# Minibinder mutations against a Nonomuraea acyl-CoA thioesterase

Target, acyl-CoA thioesterase from Nonomuraea: MVRFADIDSQGHVNNVRFLDYLEDARWGMLHVDPFKAGEVPFKGLVVSRHEIDYRRPLGYRAEPVRVETWVTEIRPVRFTLSYEIRDDEGLYVTAASVLVAYDVEREAPRRLTPDELAYLKRFA

Starting binder: MSRPRFVAYLRPDSNGFDNIIEFAKAIFERARGSPDGLEEALRLIERVLRKAAEQNRRPSREALRLYRRLRRELERRR

Modelled complex:
């Protein structure tokens, strides 16, 4: 059986893994930090679009990299996050994700709440 | 450009999902036995484990330990 995660035999991180890194970073930003601070949690969000540019190969290694995330656009029912994956030696990935505020029960977009907007503006 | 960026660290050789696992742990600790909070934490950990399986990756030991604890707590409270 061929393992998906073993595609790159040159010791580099598989490009598919970067989507997981972006997801985990935005969970830290949008859910972990507000929750620990006792702030109102973000309600349902869905990703409608990712854009990823692979600038340099990232070695499969134990030494960490930083995923830096910020807000580049805010609209009434959606916002855009931008990302860099980097260390002091280089920039490996730049990316963006469009997130839509979503009402899961109605299966439709919803407006971002005032608390959500205020939180996003801290990183805009 | 003037606003702070959110910064997370990741190890390229890790399973990933450290923040999602951390959130599930935080919910578990804060829930103090609330069924809704425990169910939310369980759903997050199940998602992490499912993603690892879909990618043919070894699951995080931390996620597996939390998963087992969450399942025991929910079964006890049903």
């Amino acid at each position: 059986m061929v393992r998906f995660a073993d595609i790159d035999s040159q010791g580099h991180v598989n490009n598919v893994r970067f989507l997981d890194y972006l997801e985990d970073a935005r969970w830290g930003m949008l859910h972990v930090d507000p929750f620990k601070a006792g702030e109102v949690p973000f309600k349902g969000l869905v990703v409608s679009r990712h854009e990823i540019d692979y600038r340099r190969p990232l070695g499969y290694r134990a030494e960490p990299v930083r995923v830096e995330t910020w807000v580049t656009e805010i609209r009434p029912v959606r916002f855009t996050l931008s990302y860099e994956i980097r260390d002091d030696e280089g920039l490996y990935v730049t990316a963006a994700s469009v997130l839509v505020a979503y009402d899961v029960e109605r299966e439709a977009p919803r407006r971002l709440t005032p608390d959500e907007l205020a939180y996003l503006k801290r990183f805009a | 450009m003037s606003r702070p960026r959110f910064v997370a660290y990741l190890r390229p050789d890790s399973n990933g999902f450290d923040n999602i696992i951390e959130f599930a742990k935080a919910i578990f600790e804060r829930a103090r036995g609330s069924p809704d909070g425990l169910e939310e934490a369980l759903r997050l950990i199940e998602r992490v484990l499912r993603k690892a399986a879909e990618q043919n990756r070894r699951p995080s030991r931390e996620a597996l330990r939390l998963y087992r604890r969450l399942r025991r707590e929910l079964e006890r409270r049903r």

All structures and binding outcomes here are computer predictions, not measurements.

## Trial 1: Val7 to Gln, Leu10 to Tyr, Glu22 to Ile, Arg47 to Gln

The binder's strand residue Leu10 rests against target Tyr21, Val65 and Val67, while Glu22 and Arg47 form salt bridges with target Lys36 and Glu23. Introducing these mutations decreases predicted affinity, so the starting design remains the current lead. Both bridges disappear, and Tyr10 reaches target Asp24, suggesting a poorer fit in a largely nonpolar site.

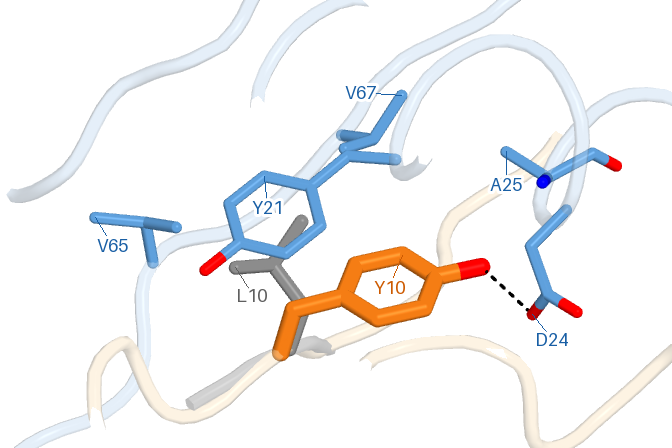
Leu10 to Tyr near target Tyr21, Asp24 and Val67, with the old side chain gray, the new one orange and target residues blue. Throughout, dashed lines are the polar contacts of just the one model drawn; the text counts only contacts that most of the models share.

## Trial 2: Pro12 to Lys, Phe17 to Ile

In a binder loop, Pro12 contacts target Leu58, Tyr60 and Arg61, and Phe17 contacts Asp20. The predicted effect is strongly unfavorable. Lys12 finds no stable partner and neighboring backbone hydrogen bonds break, perhaps because the loop needs a compact residue here.

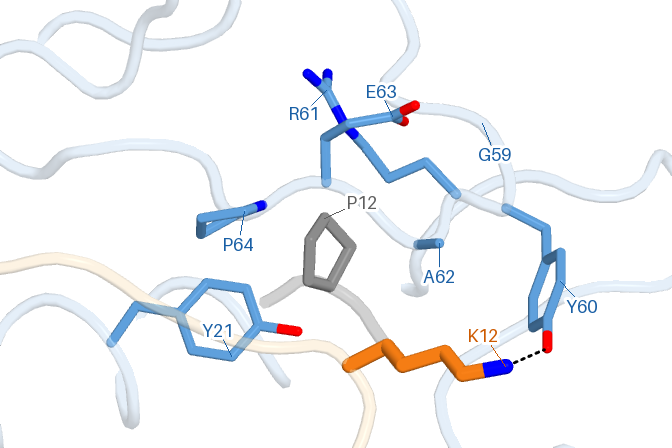
Pro12 to Lys near target Tyr21, Tyr60 and Arg61.

## Trial 3: Arg5 to Ser, Ile20 to Phe, Ile27 to Leu, Arg30 to Glu

Binder Arg5 bridges target Glu68 and Glu84 and lies against Trp70, while Ile20 touches Trp27. This set greatly impairs modelled binding. Phe20 keeps its neighbors, but Ser5 reaches only Glu68, making the lost charge pairing a plausible cause.

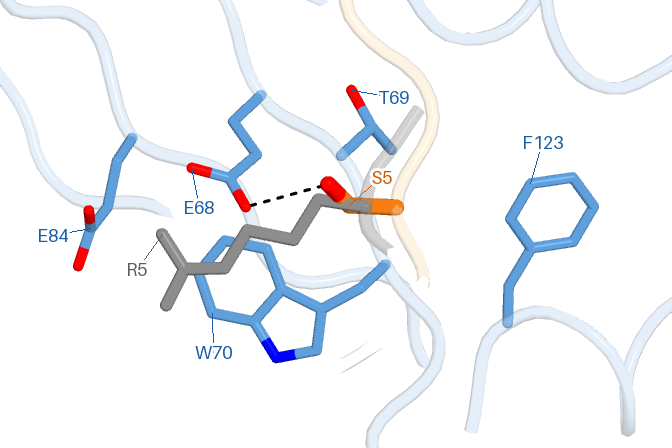
Arg5 to Ser near target Glu68, Trp70 and Glu84.

## Trial 4: Phe23 to Trp, Arg30 to Thr, Arg47 to Met, Lys51 to Tyr

On the binder's first helix, Phe23 sits among target Trp27, His31, Val32 and Phe35. On the second, Arg47 and Lys51 pair with target acids. Predicted affinity moves sharply downward. Binder Trp23 shifts away from His31 and Phe35, possibly from excess bulk, and the salt bridges to Asp20 and Glu23 vanish.

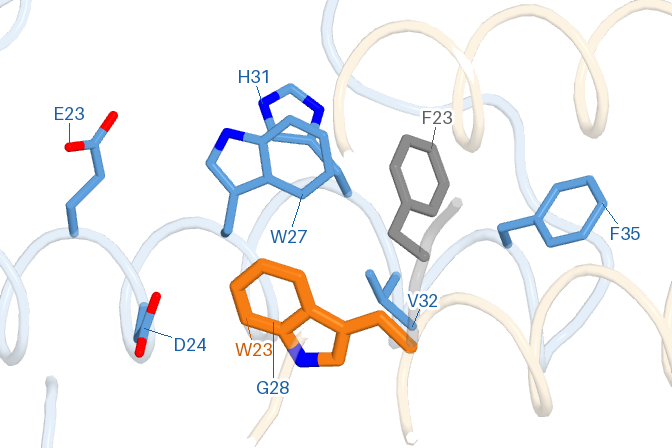
Phe23 to Trp near target Trp27, His31, Val32 and Phe35.

## Trial 5: Arg3 to Tyr, Tyr9 to Ile, Phe23 to Met, Asn56 to Met

Binder Arg3 touches target Ala124, Tyr9 touches Pro64 and Arg66, and Phe23 occupies the Trp27 patch. Introducing these mutations leaves predicted affinity about unchanged, and none is kept. Met23 preserves the ring's contacts, so aromaticity seems optional. The lost Ala124 and Arg66 contacts appear dispensable.

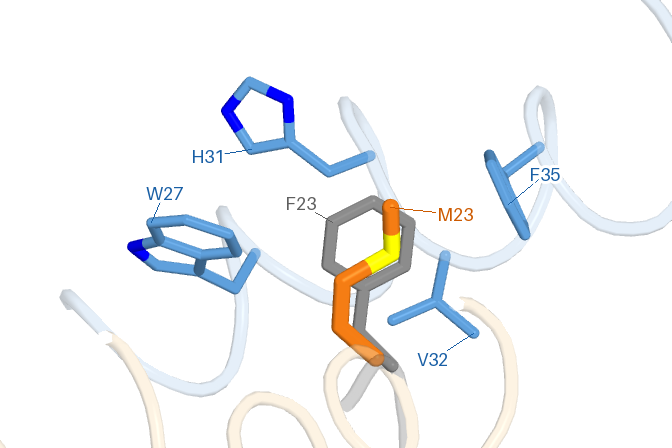
Phe23 to Met near target Trp27, His31, Val32 and Phe35.

## Trial 6: Arg3 to Met, Phe6 to Tyr, Arg47 to Pro, Lys51 to Tyr

Binder Phe6 nestles against target Gly28, Met29, Asp33 and Phe123, while Arg47 and Lys51 supply salt bridges. The computed effect on binding is strongly unfavorable. Tyr6 keeps its neighbors and adds a hydrogen bond to Gly28. The cost may come from enclosing its hydroxyl or from losing Lys51's charge.

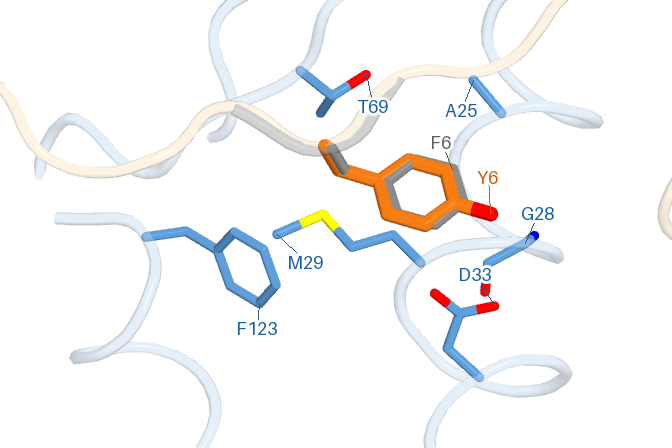
Phe6 to Tyr near target Gly28, Met29 and Phe123.

## Trial 7: Phe6 to Leu, Pro12 to Tyr, Asp13 to Met, Ser14 to Ala

Binder Phe6 fills the site beside target Met29, and residues 12 to 14 make backbone hydrogen bonds to target Tyr21, Arg61 and Arg17. These mutations severely weaken predicted binding. Leu6 packs against Met29 alone and the loop loses its bonds to Arg61 and Arg17, so either region could be responsible.

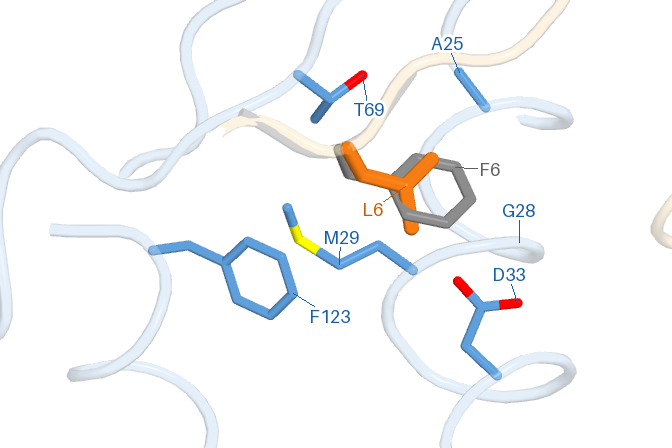
Phe6 to Leu near target Gly28, Met29 and Phe123.

## Trial 8: Arg3 to Gly, Ile20 to Lys, Arg30 to Trp, Arg57 to Val

Binder Ile20 lies against target Glu23 and Trp27, and Arg30 against Phe35. Modelled affinity falls steeply. Lys20 gains salt bridges to Glu23 and Asp24 but leaves Trp27, and Trp30 only grazes Phe35. The new charge pairs may not repay the lost packing.

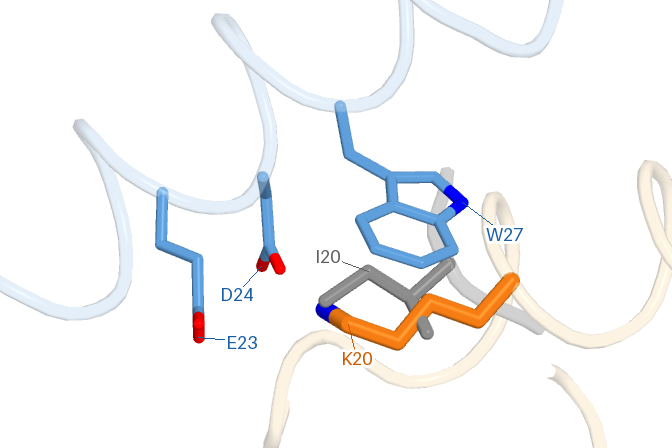
Ile20 to Lys near target Glu23, Asp24 and Trp27.

## Trial 9: Pro12 to Tyr, Asp18 to Glu

Binder Pro12 tucks against target Leu58, and Asp18's backbone bonds to target Asp24. Introducing the pair decreases predicted affinity. Tyr12 makes no lasting contact and binder Asp13 detaches from Arg61, again suggesting that large residues displace the loop. Glu18 may also be repelled by Asp24.

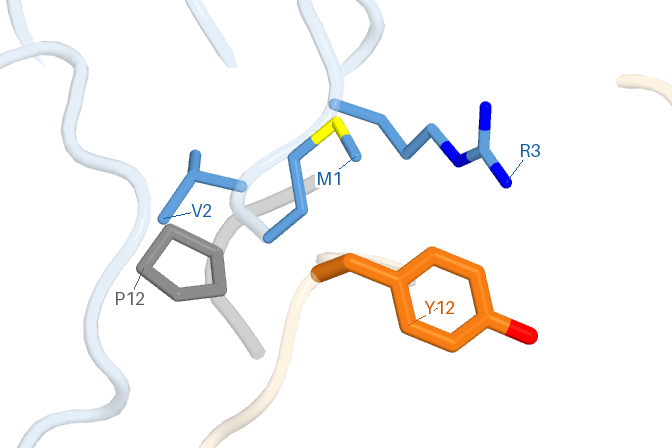
Pro12 to Tyr near target Met1, Val2 and Arg3, with the old binder overlaid on the new pose.

## Trial 10: Arg11 to Asn, Phe23 to Thr, Ala26 to Ser, Gln55 to Met

Binder Arg11 touches target Ala62 and Pro64, Phe23 and Ala26 meet Phe35, and Gln55 bonds to Asp20. The predicted effect is strongly unfavorable. Asn11 loses contact, Met55 gives up the hydrogen bond, and Thr23 appears too short to reach Val32 and Phe35.

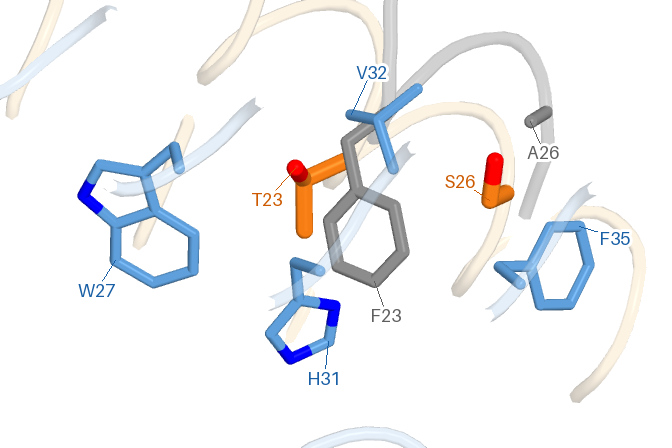
Phe23 to Thr and Ala26 to Ser near target Trp27 and Phe35.

## Trial 11: Phe23 to Leu, Ile27 to Val

Both original binder residues contact target Phe35, with Phe23 extending to Trp27. The pair scarcely moves predicted binding and is not kept. Both replacements retain their partners, suggesting that leucine, like methionine, adequately covers this patch.

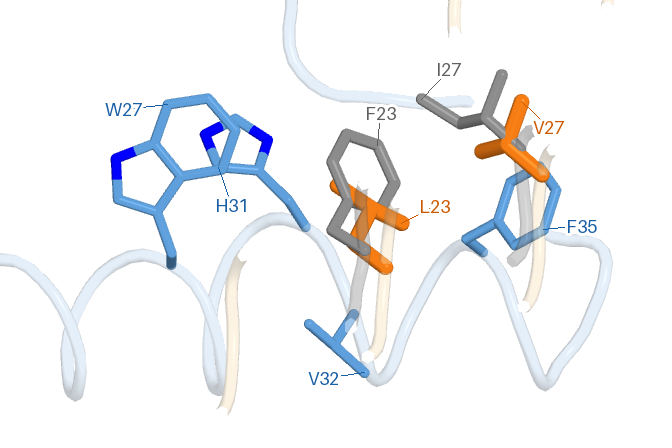
Phe23 to Leu and Ile27 to Val near target Trp27 and Phe35.

## Trial 12: Phe23 to Tyr, Ala26 to Leu

Binder Phe23 spans the patch from target Trp27 to Phe35, while Ala26 touches only Phe35. Predicted affinity moves upward, and this design becomes the current lead. Tyr23 additionally reaches target Pro41, and Leu26 reaches Lys36. Broader packing probably helps, although the two contributions cannot be separated.

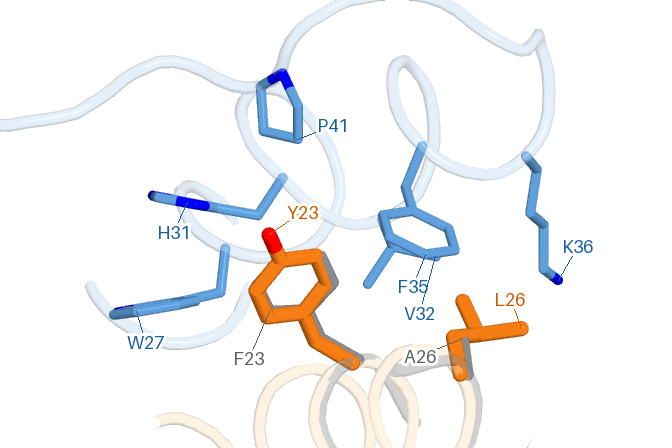
Phe23 to Tyr and Ala26 to Leu near target Phe35, Lys36 and Pro41.

## Trial 13: Ala8 to Ser, Leu10 to Val, Phe17 to Thr, Asn19 to His

Binder Ala8 and Leu10 pair with the target's strand, Phe17 touches Asp20, and Asn19 hydrogen-bonds to Asp24. Introducing these mutations increases predicted affinity, and all are carried into the current lead. Strand pairing persists, and His19 holds Asp24 while reaching Val32. Thr17 leaves Asp20, which gains a salt bridge to binder Arg57. Either new contact could contribute.

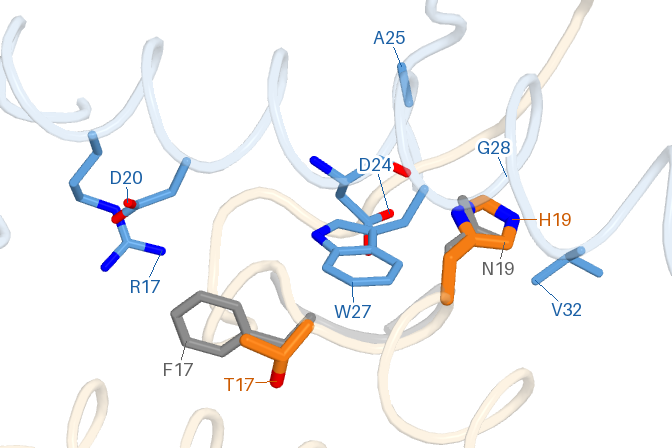
Asn19 to His and Phe17 to Thr near target Asp20, Asp24 and Val32.

## Trial 14: Arg5 to Leu, Ser8 to Val, Tyr9 to Pro, Arg11 to Leu

Binder Arg5 pairs with target Glu68 and Glu84, while the other residues line the target's strand and adjoining loop. The computed effect on binding is unfavorable. Leu5 still touches Trp70 but cannot form salt bridges, a likely cost. Pro9 makes only glancing contact and may strain the strand.

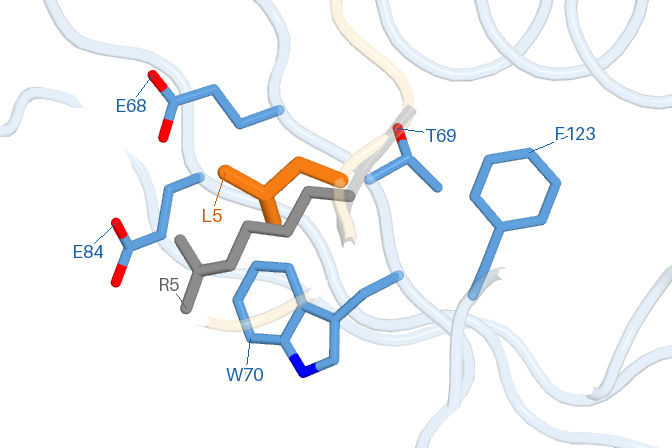
Arg5 to Leu near target Glu68, Trp70 and Glu84.

## Trial 15: Pro12 to Val, Arg30 to Glu

Binder Pro12 contacts target Leu58 and Arg61, and Arg30 contacts Phe35. These mutations make little difference to predicted binding and are not kept. Compact Val12 stays seated, unlike lysine or tyrosine, although adjacent residues lose contacts. Glu30 still touches Phe35, so charge seems unimportant there.

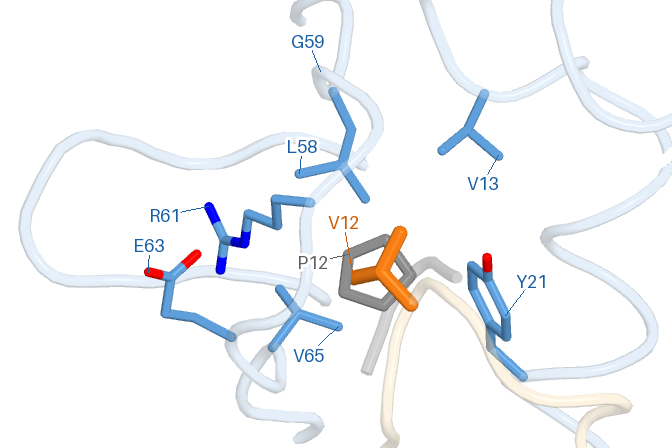
Pro12 to Val near target Tyr21, Leu58 and Arg61.

## Trial 16: Arg3 to Ile, Arg5 to Glu, Asp13 to Arg, Arg30 to His

Binder Arg3 now lacks a stable partner, Arg5 bridges the target's glutamates, and Asp13's backbone bonds to Arg61. Modelled affinity moves downward. Ile3 gains contact with target Trp70, but Glu5 puts negative charge beside Glu68, probably causing repulsion. Arg13 also loses the backbone bond.

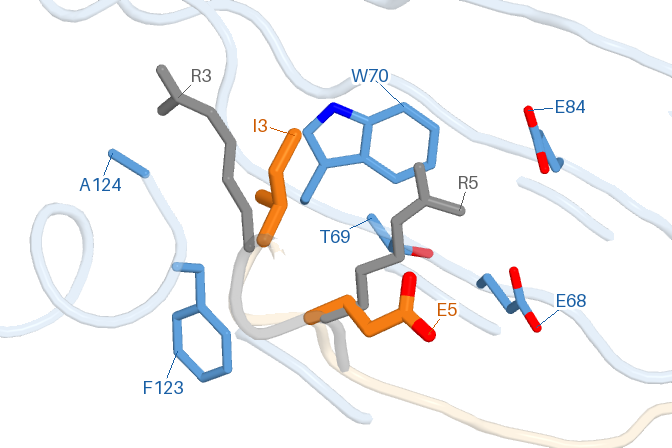
Arg5 to Glu and Arg3 to Ile near target Glu68, Trp70 and Glu84.

## Trial 17: Tyr9 to Gly, Asp13 to Glu, Arg47 to Pro, Asn56 to Gly

Binder Tyr9 touches target Pro64 and Arg66, Asp13 lies along target residues 60 to 62, and Arg47 bridges Glu23. Introducing these mutations leaves predicted affinity about unchanged, and none is kept. Glu13 preserves the loop contacts. Gly9 and Pro47 give up their packing and salt bridge, respectively, which therefore seem nonessential.

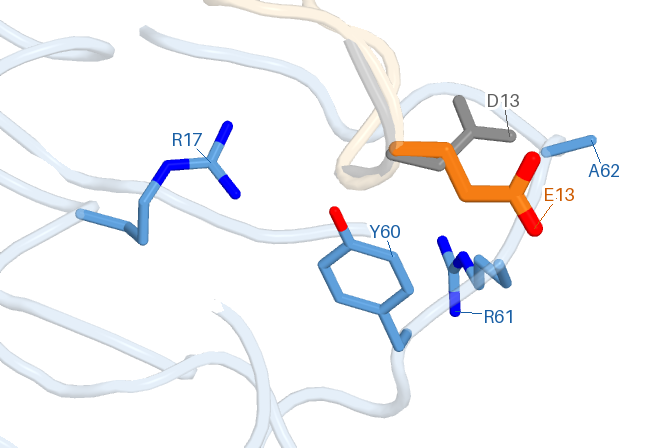
Asp13 to Glu near target Tyr60, Arg61 and Ala62.

## Final design and target preferences

The best design comes from trial 13 and is predicted to bind far better than the start, with a confidently modelled interface. It carries Ala8 to Ser, Leu10 to Val, Phe17 to Thr, Asn19 to His, Phe23 to Tyr and Ala26 to Leu.

Final binder: MSRPRFVSYVRPDSNGTDHIIEYAKLIFERARGSPDGLEEALRLIERVLRKAAEQNRRPSREALRLYRRLRRELERRR

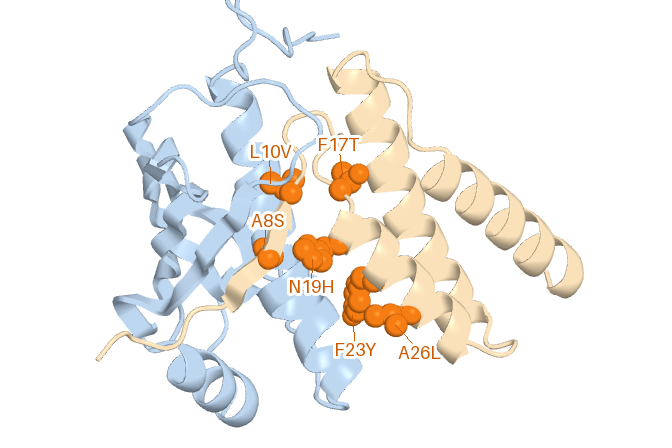
The final complex, with the target pale blue, the binder pale orange and mutated side chains as orange spheres.

Every trial combines mutations, so single-position preferences are inferences. The predictions favor a binder strand paired through residues 6, 8 and 10 with target Thr69, Val67 and Val65. They favor Arg5 beside target Glu68 and Glu84, Phe6 against Met29 and Phe123, and compact proline or valine at binder position 12.

On the binder's helices, they favor His19 at target Asp24, Ile20 against Trp27, and Lys51 near Asp20 and Glu23. Position 23 suits a sizeable, mostly nonpolar side chain, with the best result from Tyr23 alongside Leu26. Positions 3, 9, 30 and 47 appear more tolerant.

The predictions argue against removing the positive charge at binder positions 5 or 51, replacing Phe6 or Ile20, placing large residues at 12, and using tryptophan or threonine at 23.